# Mutating a nanobody against a hepatic lectin-like protein

The target is the hepatic lectin-like protein of Leptotrombidium deliense.

Target sequence: MTTFKNRIKICSSLNAFVLMIDTEFENAFIRENFVGKYWLGALRYPESHNFMKINKSEYVRFTNWRKGEPNNYLQNEYCIETEKGEWNDLSCYEKRFGICEKPIGIGVTVWTEWRISNC

Starting nanobody, numbered sequentially along the chain: QVQLQESGGGLVQAGGSLRLSCAASGNISSISAMGWYRQAPGKERELVAGITGSGRTFYADSVKGRFTISRDNAKNTVYLQMNSLKPEDTAVYYCAVIALVSLASPVFSYYWGQGTQVTVSS

Here is the predicted structure of the unmutated complex.
């Protein structure tokens, strides 16, 4: 289990990104194959309930929030976890499992590194 | 480490049917899910249909009731039966396989077929 920042480092060392779930299909295969709490590859946009993907400059469109989420508890929950297919926002300094996904395109590392530094 | 061979595309009249096939080879024990995506000119690649390891199926709203995904686990082949085809279904169709390529971290990778053109004429 690692912090979100360390999970990014692990995936980057493997030429990959932290997994992001973009469809109900993807959410289902992750639920079927993994037990526990896992990071998703997105960060909260400042002063927003919206999240942006760390591997692209685009907002997260598909979501599967647990009832009552995201709640931005204590105004410091910039990260997302998934457990049993249900999503929750949380502090990026918590420790969670992680999954890496191989990229299919050019990354957008500049804004992602800025965002991680300001979490 | 996973190779995909697609077949079954082509030109068809509206209201017609096609069946796409995608056979996987190589490191097939790592496969977690299989599916079909499509991309029309100037549009993003979109999920058409997916099937998980447990056999759960998923469809885009635009194809529900017309398309059926199925899987032959013995042959590691996924099929897309496309019925009642419409001109809006015209696209390049890509087979996709999601495979676990490392247990250590773990790492998933998408493997894509070469694409097969489906053209539906009025």
């Amino acid at each position: 289990m690692t912090t979100f920042k360390n999970r990014i480092k692990i995936c980057s060392s493997l030429n990959a990104f932290v997994l992001m779930i973009d469809t109900e299909f993807e959410n289902a295969f992750i639920r079927e194959n993994f037990v526990g709490k896992y990071w998703l590859g997105a960060l909260r946009y400042p002063e927003s309930h919206n999240f942006m993907k760390i591997n692209k400059s685009e907002y997260v469109r598909f979501t599967n929030w647990r009832k009552g989420e995201p709640n931005n508890y204590l105004q410091n929950e910039y990260c997302i976890e998934t457990e049993k297919g249900e999503w929750n926002d949380l502090s990026c300094y918590e420790k969670r499992f992680g999954i890496c996904e191989k990229p299919i395109g050019i990354g957008v590392t500049v804004w992602t590194e800025w965002r991680i530094s300001n979490c | 480490q996973v190779q995909l061979q697609e077949s079954g595309g082509g030109l068809v009249q509206a209201g017609g049917s096609l069946r796409l096939s995608c056979a996987a080879s190589g490191n097939i024990s790592s496969i977690s899910a299989m599916g079909w995506y499509r991309q029309a000119p100037g549009k993003e690649r979109e999920l058409v249909a997916g099937i998980t390891g447990s056999g759960r199926t998923f469809y885009a709203d635009s194809v529900k009731g017309r398309f059926t995904i199925s899987r032959d686990n013995a042959k590691n082949t996924v099929y897309l039966q496309m019925n009642s085809l419409k001109p809006e279904d015209t696209a390049v169709y890509y087979c996709a396989v999601i495979a676990l390529v490392s247990l250590a971290s773990p790492v998933f990778s998408y493997y894509w077929g070469q694409g097969t053109q489906v053209t539906v004429s009025s």

All structures and binding outcomes here are computed predictions, not measurements.

## CDR1 and the CDR3 strand

Binder A33 rests against target F25 and F29, while binder S109 grazes target K102. Could A33V with S109G give a tighter hold?

Prediction: Yes, the hold tightens, and this variant becomes the reference. V33 meets the same rings, perhaps filling the space better. The binder repositions, bringing G109 near target T109 and gaining hydrogen bonds to target N33 and T23. Neither mutation can be credited alone.

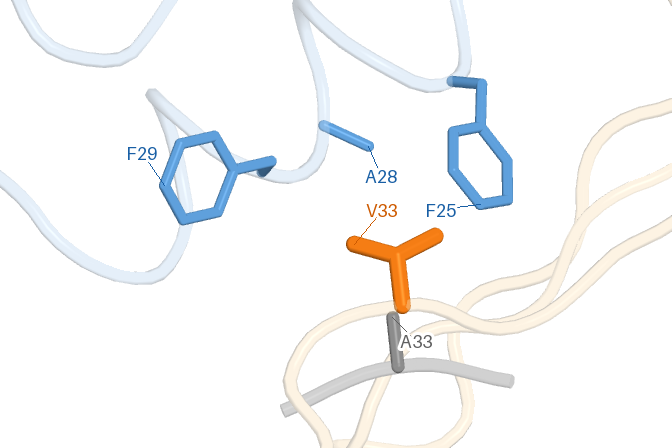
A33V beside target F25, A28 and F29, with the old side chain gray, the new orange and target residues blue. Each close-up shows one of several predicted models, with close polar atoms joined by dashes; a bond that most other predictions lack is treated as absent in the text.

Binder G35 only brushes target F25, as binder G109 does target T109. Do G35D and G109M improve affinity?

Prediction: No, affinity drops sharply, and no reliable pose emerges. A carboxylate beside the target's F25 ring may be costly.

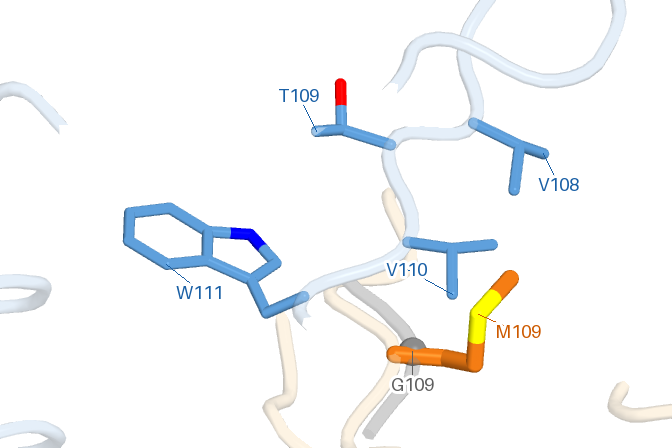
G109M near target V108 to W111, with the variant overlaid on the reference pose.

Binder S32 hydrogen-bonds to target N33, and binder R56 forms a salt bridge with target E24. Binder F108 and Y110 pair their backbones with target W111 and T109. What do S32N, R56H, F108L and Y110M do to the strength of the complex?

Prediction: They weaken it, so the reference stands. The first two interactions vanish, and L108 and M110 now pair with target T109 and G107, a slip of two residues. The lost aromatics may have helped align the strand.

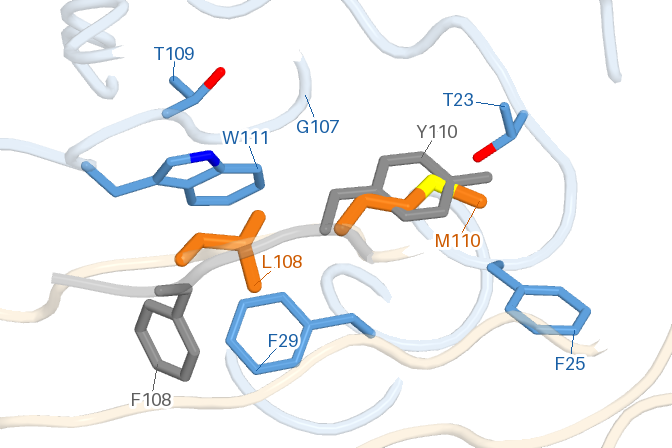
F108L and Y110M near target F25, F29, G107, T109 and W111, with the old binder overlaid on the new pose.

Binder S32 and V33 both lean on target F29, while binder P106 skims target W111 to E113. Suppose S32M, V33I and P106R are present. Is this a poorer binder?

Prediction: No, a better one, and the new reference. M32 and I33 retain the packing, though the hydrogen bond to target N33 goes. R106 gains a salt bridge and a backbone hydrogen bond with target E113. Arginine supplies a charge and a backbone NH that proline lacks, which plausibly contributes.

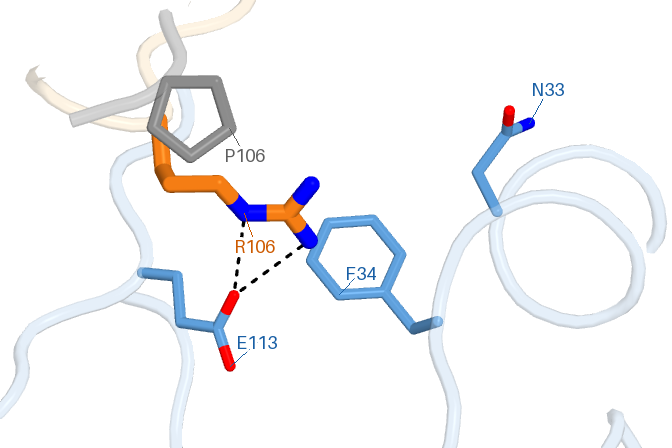
P106R beside target N33, F34 and E113.

Binder I33 and F58 both contact target F25, while binder S54 and Y110 hydrogen-bond to target E32 and E26, respectively. Do I33A, S54A, F58M and Y110F disrupt association?

Prediction: Yes, association suffers, and the reference stays. A33 no longer reaches target F29, F110 loses the bond to target E26, and A54 bonds to target E32 only through backbone. M58 keeps its neighbours. Reduced packing and two missing hydroxyls may share the blame.

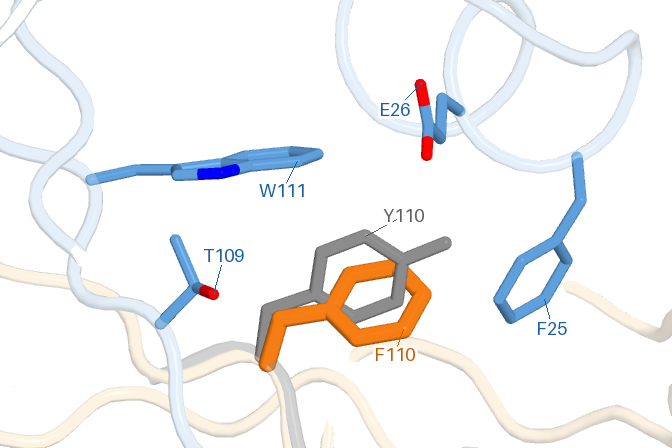
Y110F among target F25, E26, T109 and W111.

Binder M34 and G109 make only glancing contacts, and A104 has no lasting one. Binder Y110 lies against target F25, E26, T109 and W111. Could M34L, A104R, G109R and Y110S tighten the hold?

Prediction: Yes, the hold is tighter, and all four mutations enter the reference. R109 lies across target I104, V108 and V110, probably using its long hydrocarbon stem. S110 keeps the backbone pairing with target T109 and adds another hydrogen bond to that backbone, perhaps offsetting tyrosine's lost contacts. L34 and R104 gain no contacts.

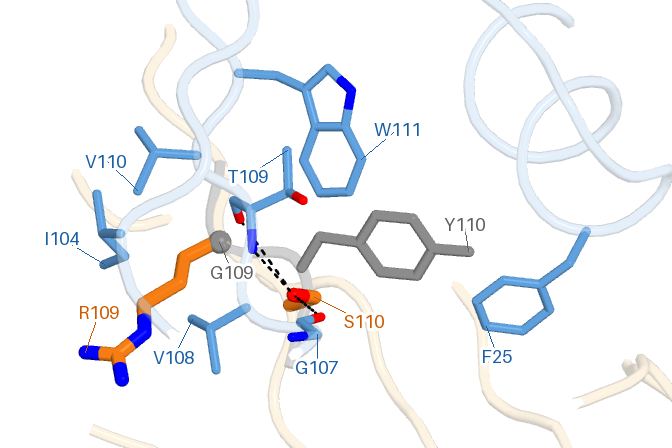
Y110S and G109R beside target F25, I104 and G107 to W111.

## Around target F29 and W111

Binder I98 nestles among target F25, F29 and W111. Binder S105 grazes target T112 and E113, while binder R109 and S110 line the target strand. Do I98Y, S105G, R109Y and S110T improve affinity?

Prediction: No, affinity falls steeply. Without a dependable pose the cause is uncertain, but tyrosine may fit poorly in isoleucine's space.

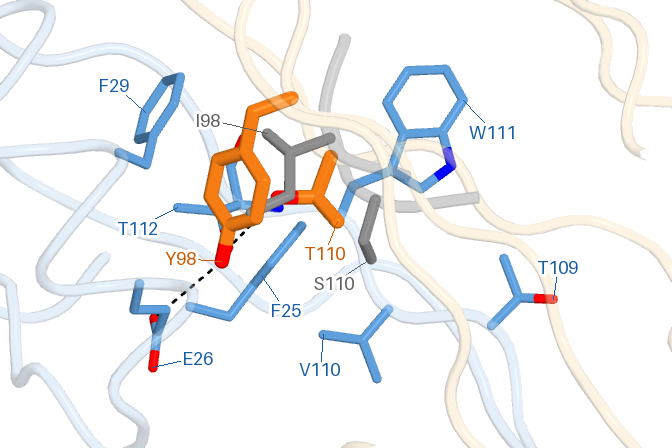
S110T and I98Y near target F25, F29, T109 and W111.

Binder T52 hydrogen-bonds to target E32, binder F108 contacts target F29, F34 and W111, and binder S110 pairs with target T109. What do T52Y, F108I and S110H do to the complex's strength?

Prediction: They weaken it greatly, leaving no trustworthy pose. Enlarging two small hydrogen-bonding residues and removing a ring from an aromatic cluster could each hurt.

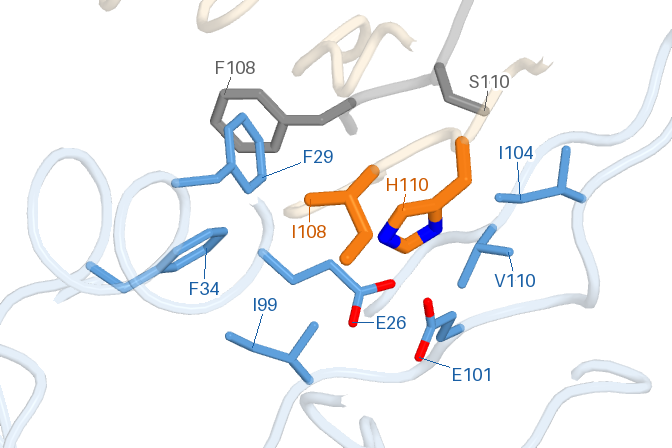
F108I and S110H with target E26, F29, F34 and V110.

Binder I33, F58 and I98 all press on target F25, which binder V97 hardly reaches. Suppose I33M, F58L, V97I and I98E are present. Does the binder become poorer?

Prediction: Yes, far poorer, with no convincing placement. Burying glutamate among aromatic rings is a likely penalty, although the other mutations may matter too.

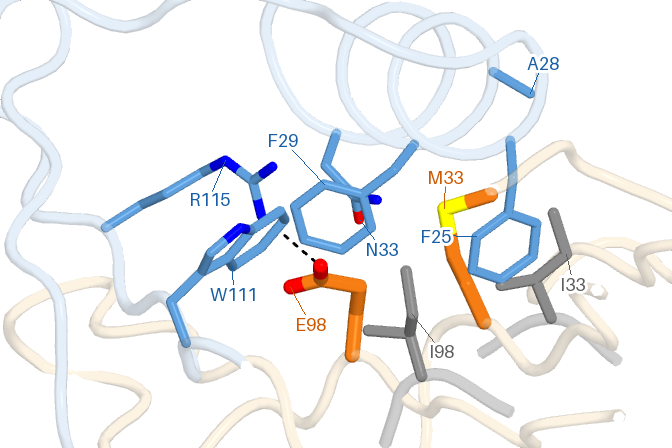
I98E and I33M near target F25, A28, F29 and W111.

## The CDR3 contact with target E113

Binder R106 bonds to target E113 and the backbone of target N33. Binder S105 touches the target lightly, and binder I31 has no consistent partner. Do I31N, S105P and R106L disrupt association?

Prediction: Yes, severely, and the pose becomes uncertain. Leucine cannot form the salt bridge, and proline may distort the neighbouring backbone pairing.

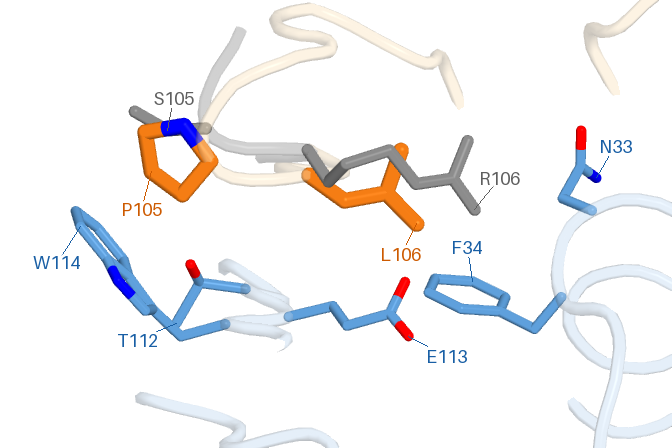
R106L and S105P near target N33, T112 and E113, with the variant overlaid on the reference pose.

## The target helix and the neighbouring strand

Binder I33 covers target F25, A28 and F29, while binder F58 covers target E24, F25 and A28. Could I33V and F58L give a tighter hold?

Prediction: No, a much looser one. Both smaller residues lose target A28. Binder Y37 also loses its hydrogen bond to target T23, and binder E44 its salt bridge with target R61. This helix face seems to need enough bulk, though the two mutations' effects cannot be separated.

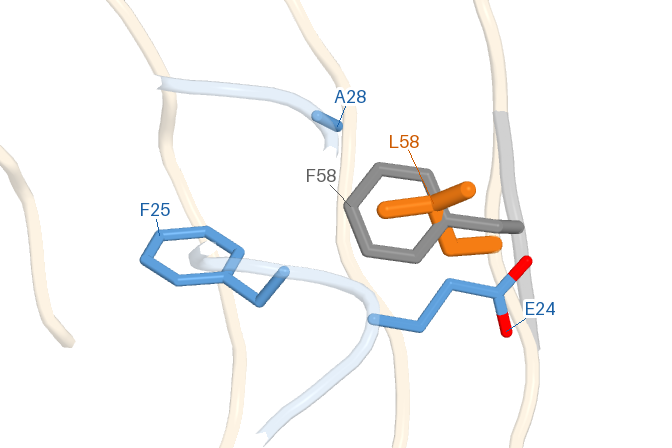
F58L beside target E24, F25 and A28.

Binder M32 and I98 both touch target F29, and binder R109 spans target I104, V108 and V110. Is affinity improved by M32Q, I98F and R109E?

Prediction: No, it drops heavily, and no clear pose remains. Phenylalanine may crowd position 98, while glutamate would bring its charge nearer the nonpolar patch than arginine does.

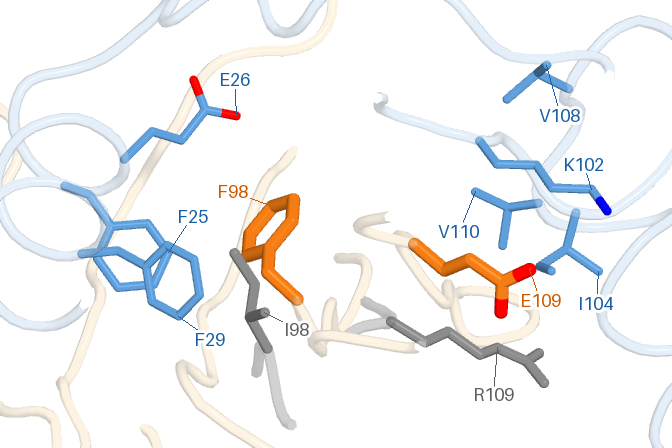
I98F and R109E with target F25, F29, I104, V108 and V110.

Binder I33 and F108 flank target F29, binder V97 skims target F25, and binder R109 covers the strand's nonpolar patch. How do I33L, V97I, F108W and R109D affect the complex's strength?

Prediction: It is much weaker, with no reliable geometry. Short, charged aspartate probably cannot replace arginine's packing, and tryptophan may overfill the aromatic cluster.

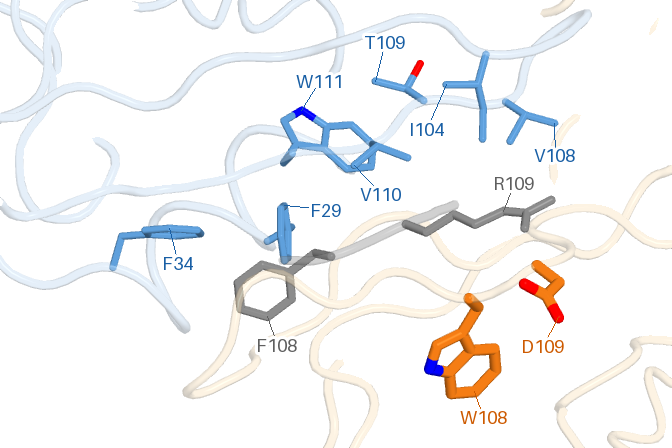
F108W and R109D near target F29, F34, V108 and W111, with the variant overlaid on the reference pose.

Binder I33 and F58 sit on the target helix, while binder S105 grazes target E113 and binder R106 bonds to it. Suppose I33F, F58S, S105N and R106K are present. Is binding poorer?

Prediction: Yes, much poorer, without a credible pose. Lysine preserves the charge, so disturbed helix packing is a plausible cause, though arginine's shape may also matter.

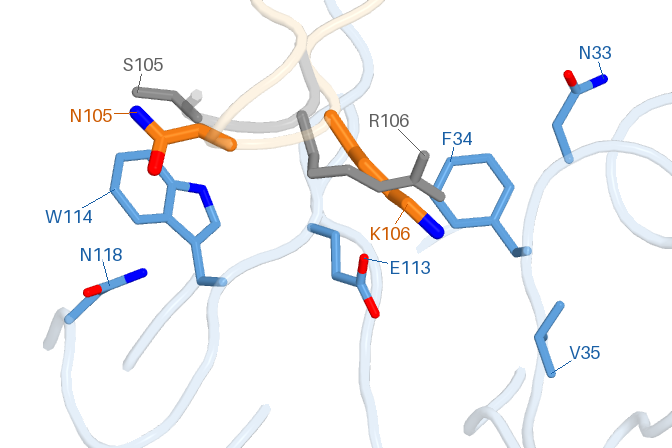
R106K and S105N near target N33, F34, E113 and W114.

Binder I33 and I98 share target F25 and F29, binder G53 brushes target E32, and binder S110 bonds to target T109. Do I33P, G53Y, I98L and S110G disrupt association?

Prediction: Yes, strongly, and no dependable contacts remain to explain it. Adding proline and moving glycines may alter the loops' shapes.

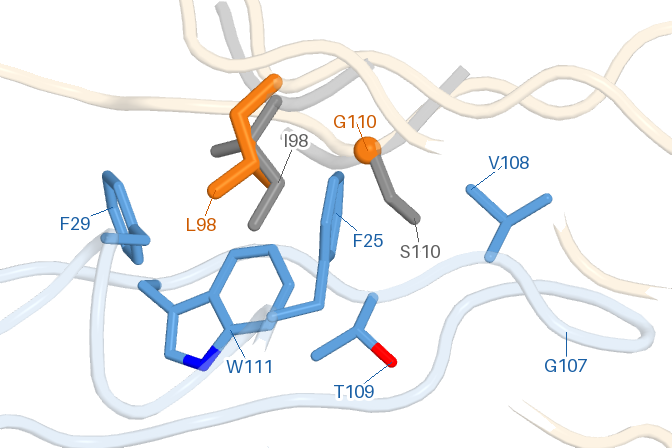
S110G and I98L near target F25, F29, T109 and W111, with the variant overlaid on the reference pose.

## The interface as a whole

The best design comes from the sixth variant and is predicted to bind far better than the start. Altogether it carries S32M, A33I, M34L, A104R, P106R, S109R and Y110S.

Final sequence: QVQLQESGGGLVQAGGSLRLSCAASGNISSIMILGWYRQAPGKERELVAGITGSGRTFYADSVKGRFTISRDNAKNTVYLQMNSLKPEDTAVYYCAVIALVSLRSRVFRSYWGQGTQVTVSS

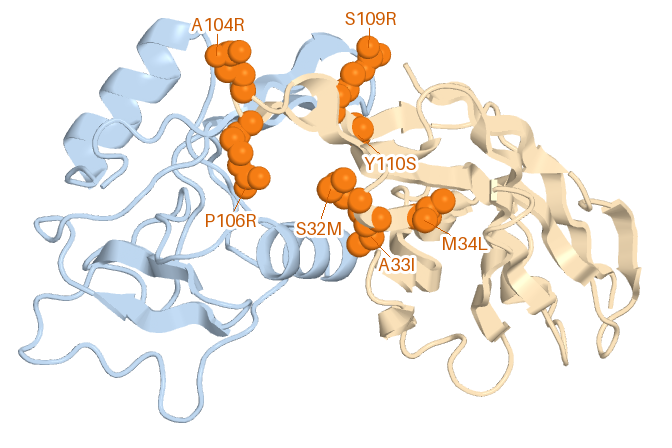
The final complex, with the target pale blue, the binder pale orange and side chains changed from the start as orange spheres.

The predictions favor hydrophobic cover for target F25, A28, F29, F34 and W111, supplied by binder M32, I33, F58, I98 and F108. Around it, hydroxyl-bearing binder T52 and S54 suit target E32, and binder Y37 suits target T23.

They also favor CDR3 backbone pairing with target T109, W111 and E113. Along this stretch, the preferred binder has arginine at 106 for the salt bridge, phenylalanine at 108, a long side chain at 109 and a hydrogen-bonding serine at 110.

Disfavored variants shrink binder positions 33 and 58 together, replace binder I98 or F108, or put acidic residues against nonpolar surfaces. Because every variant combines mutations, these preferences remain inferences for any single position.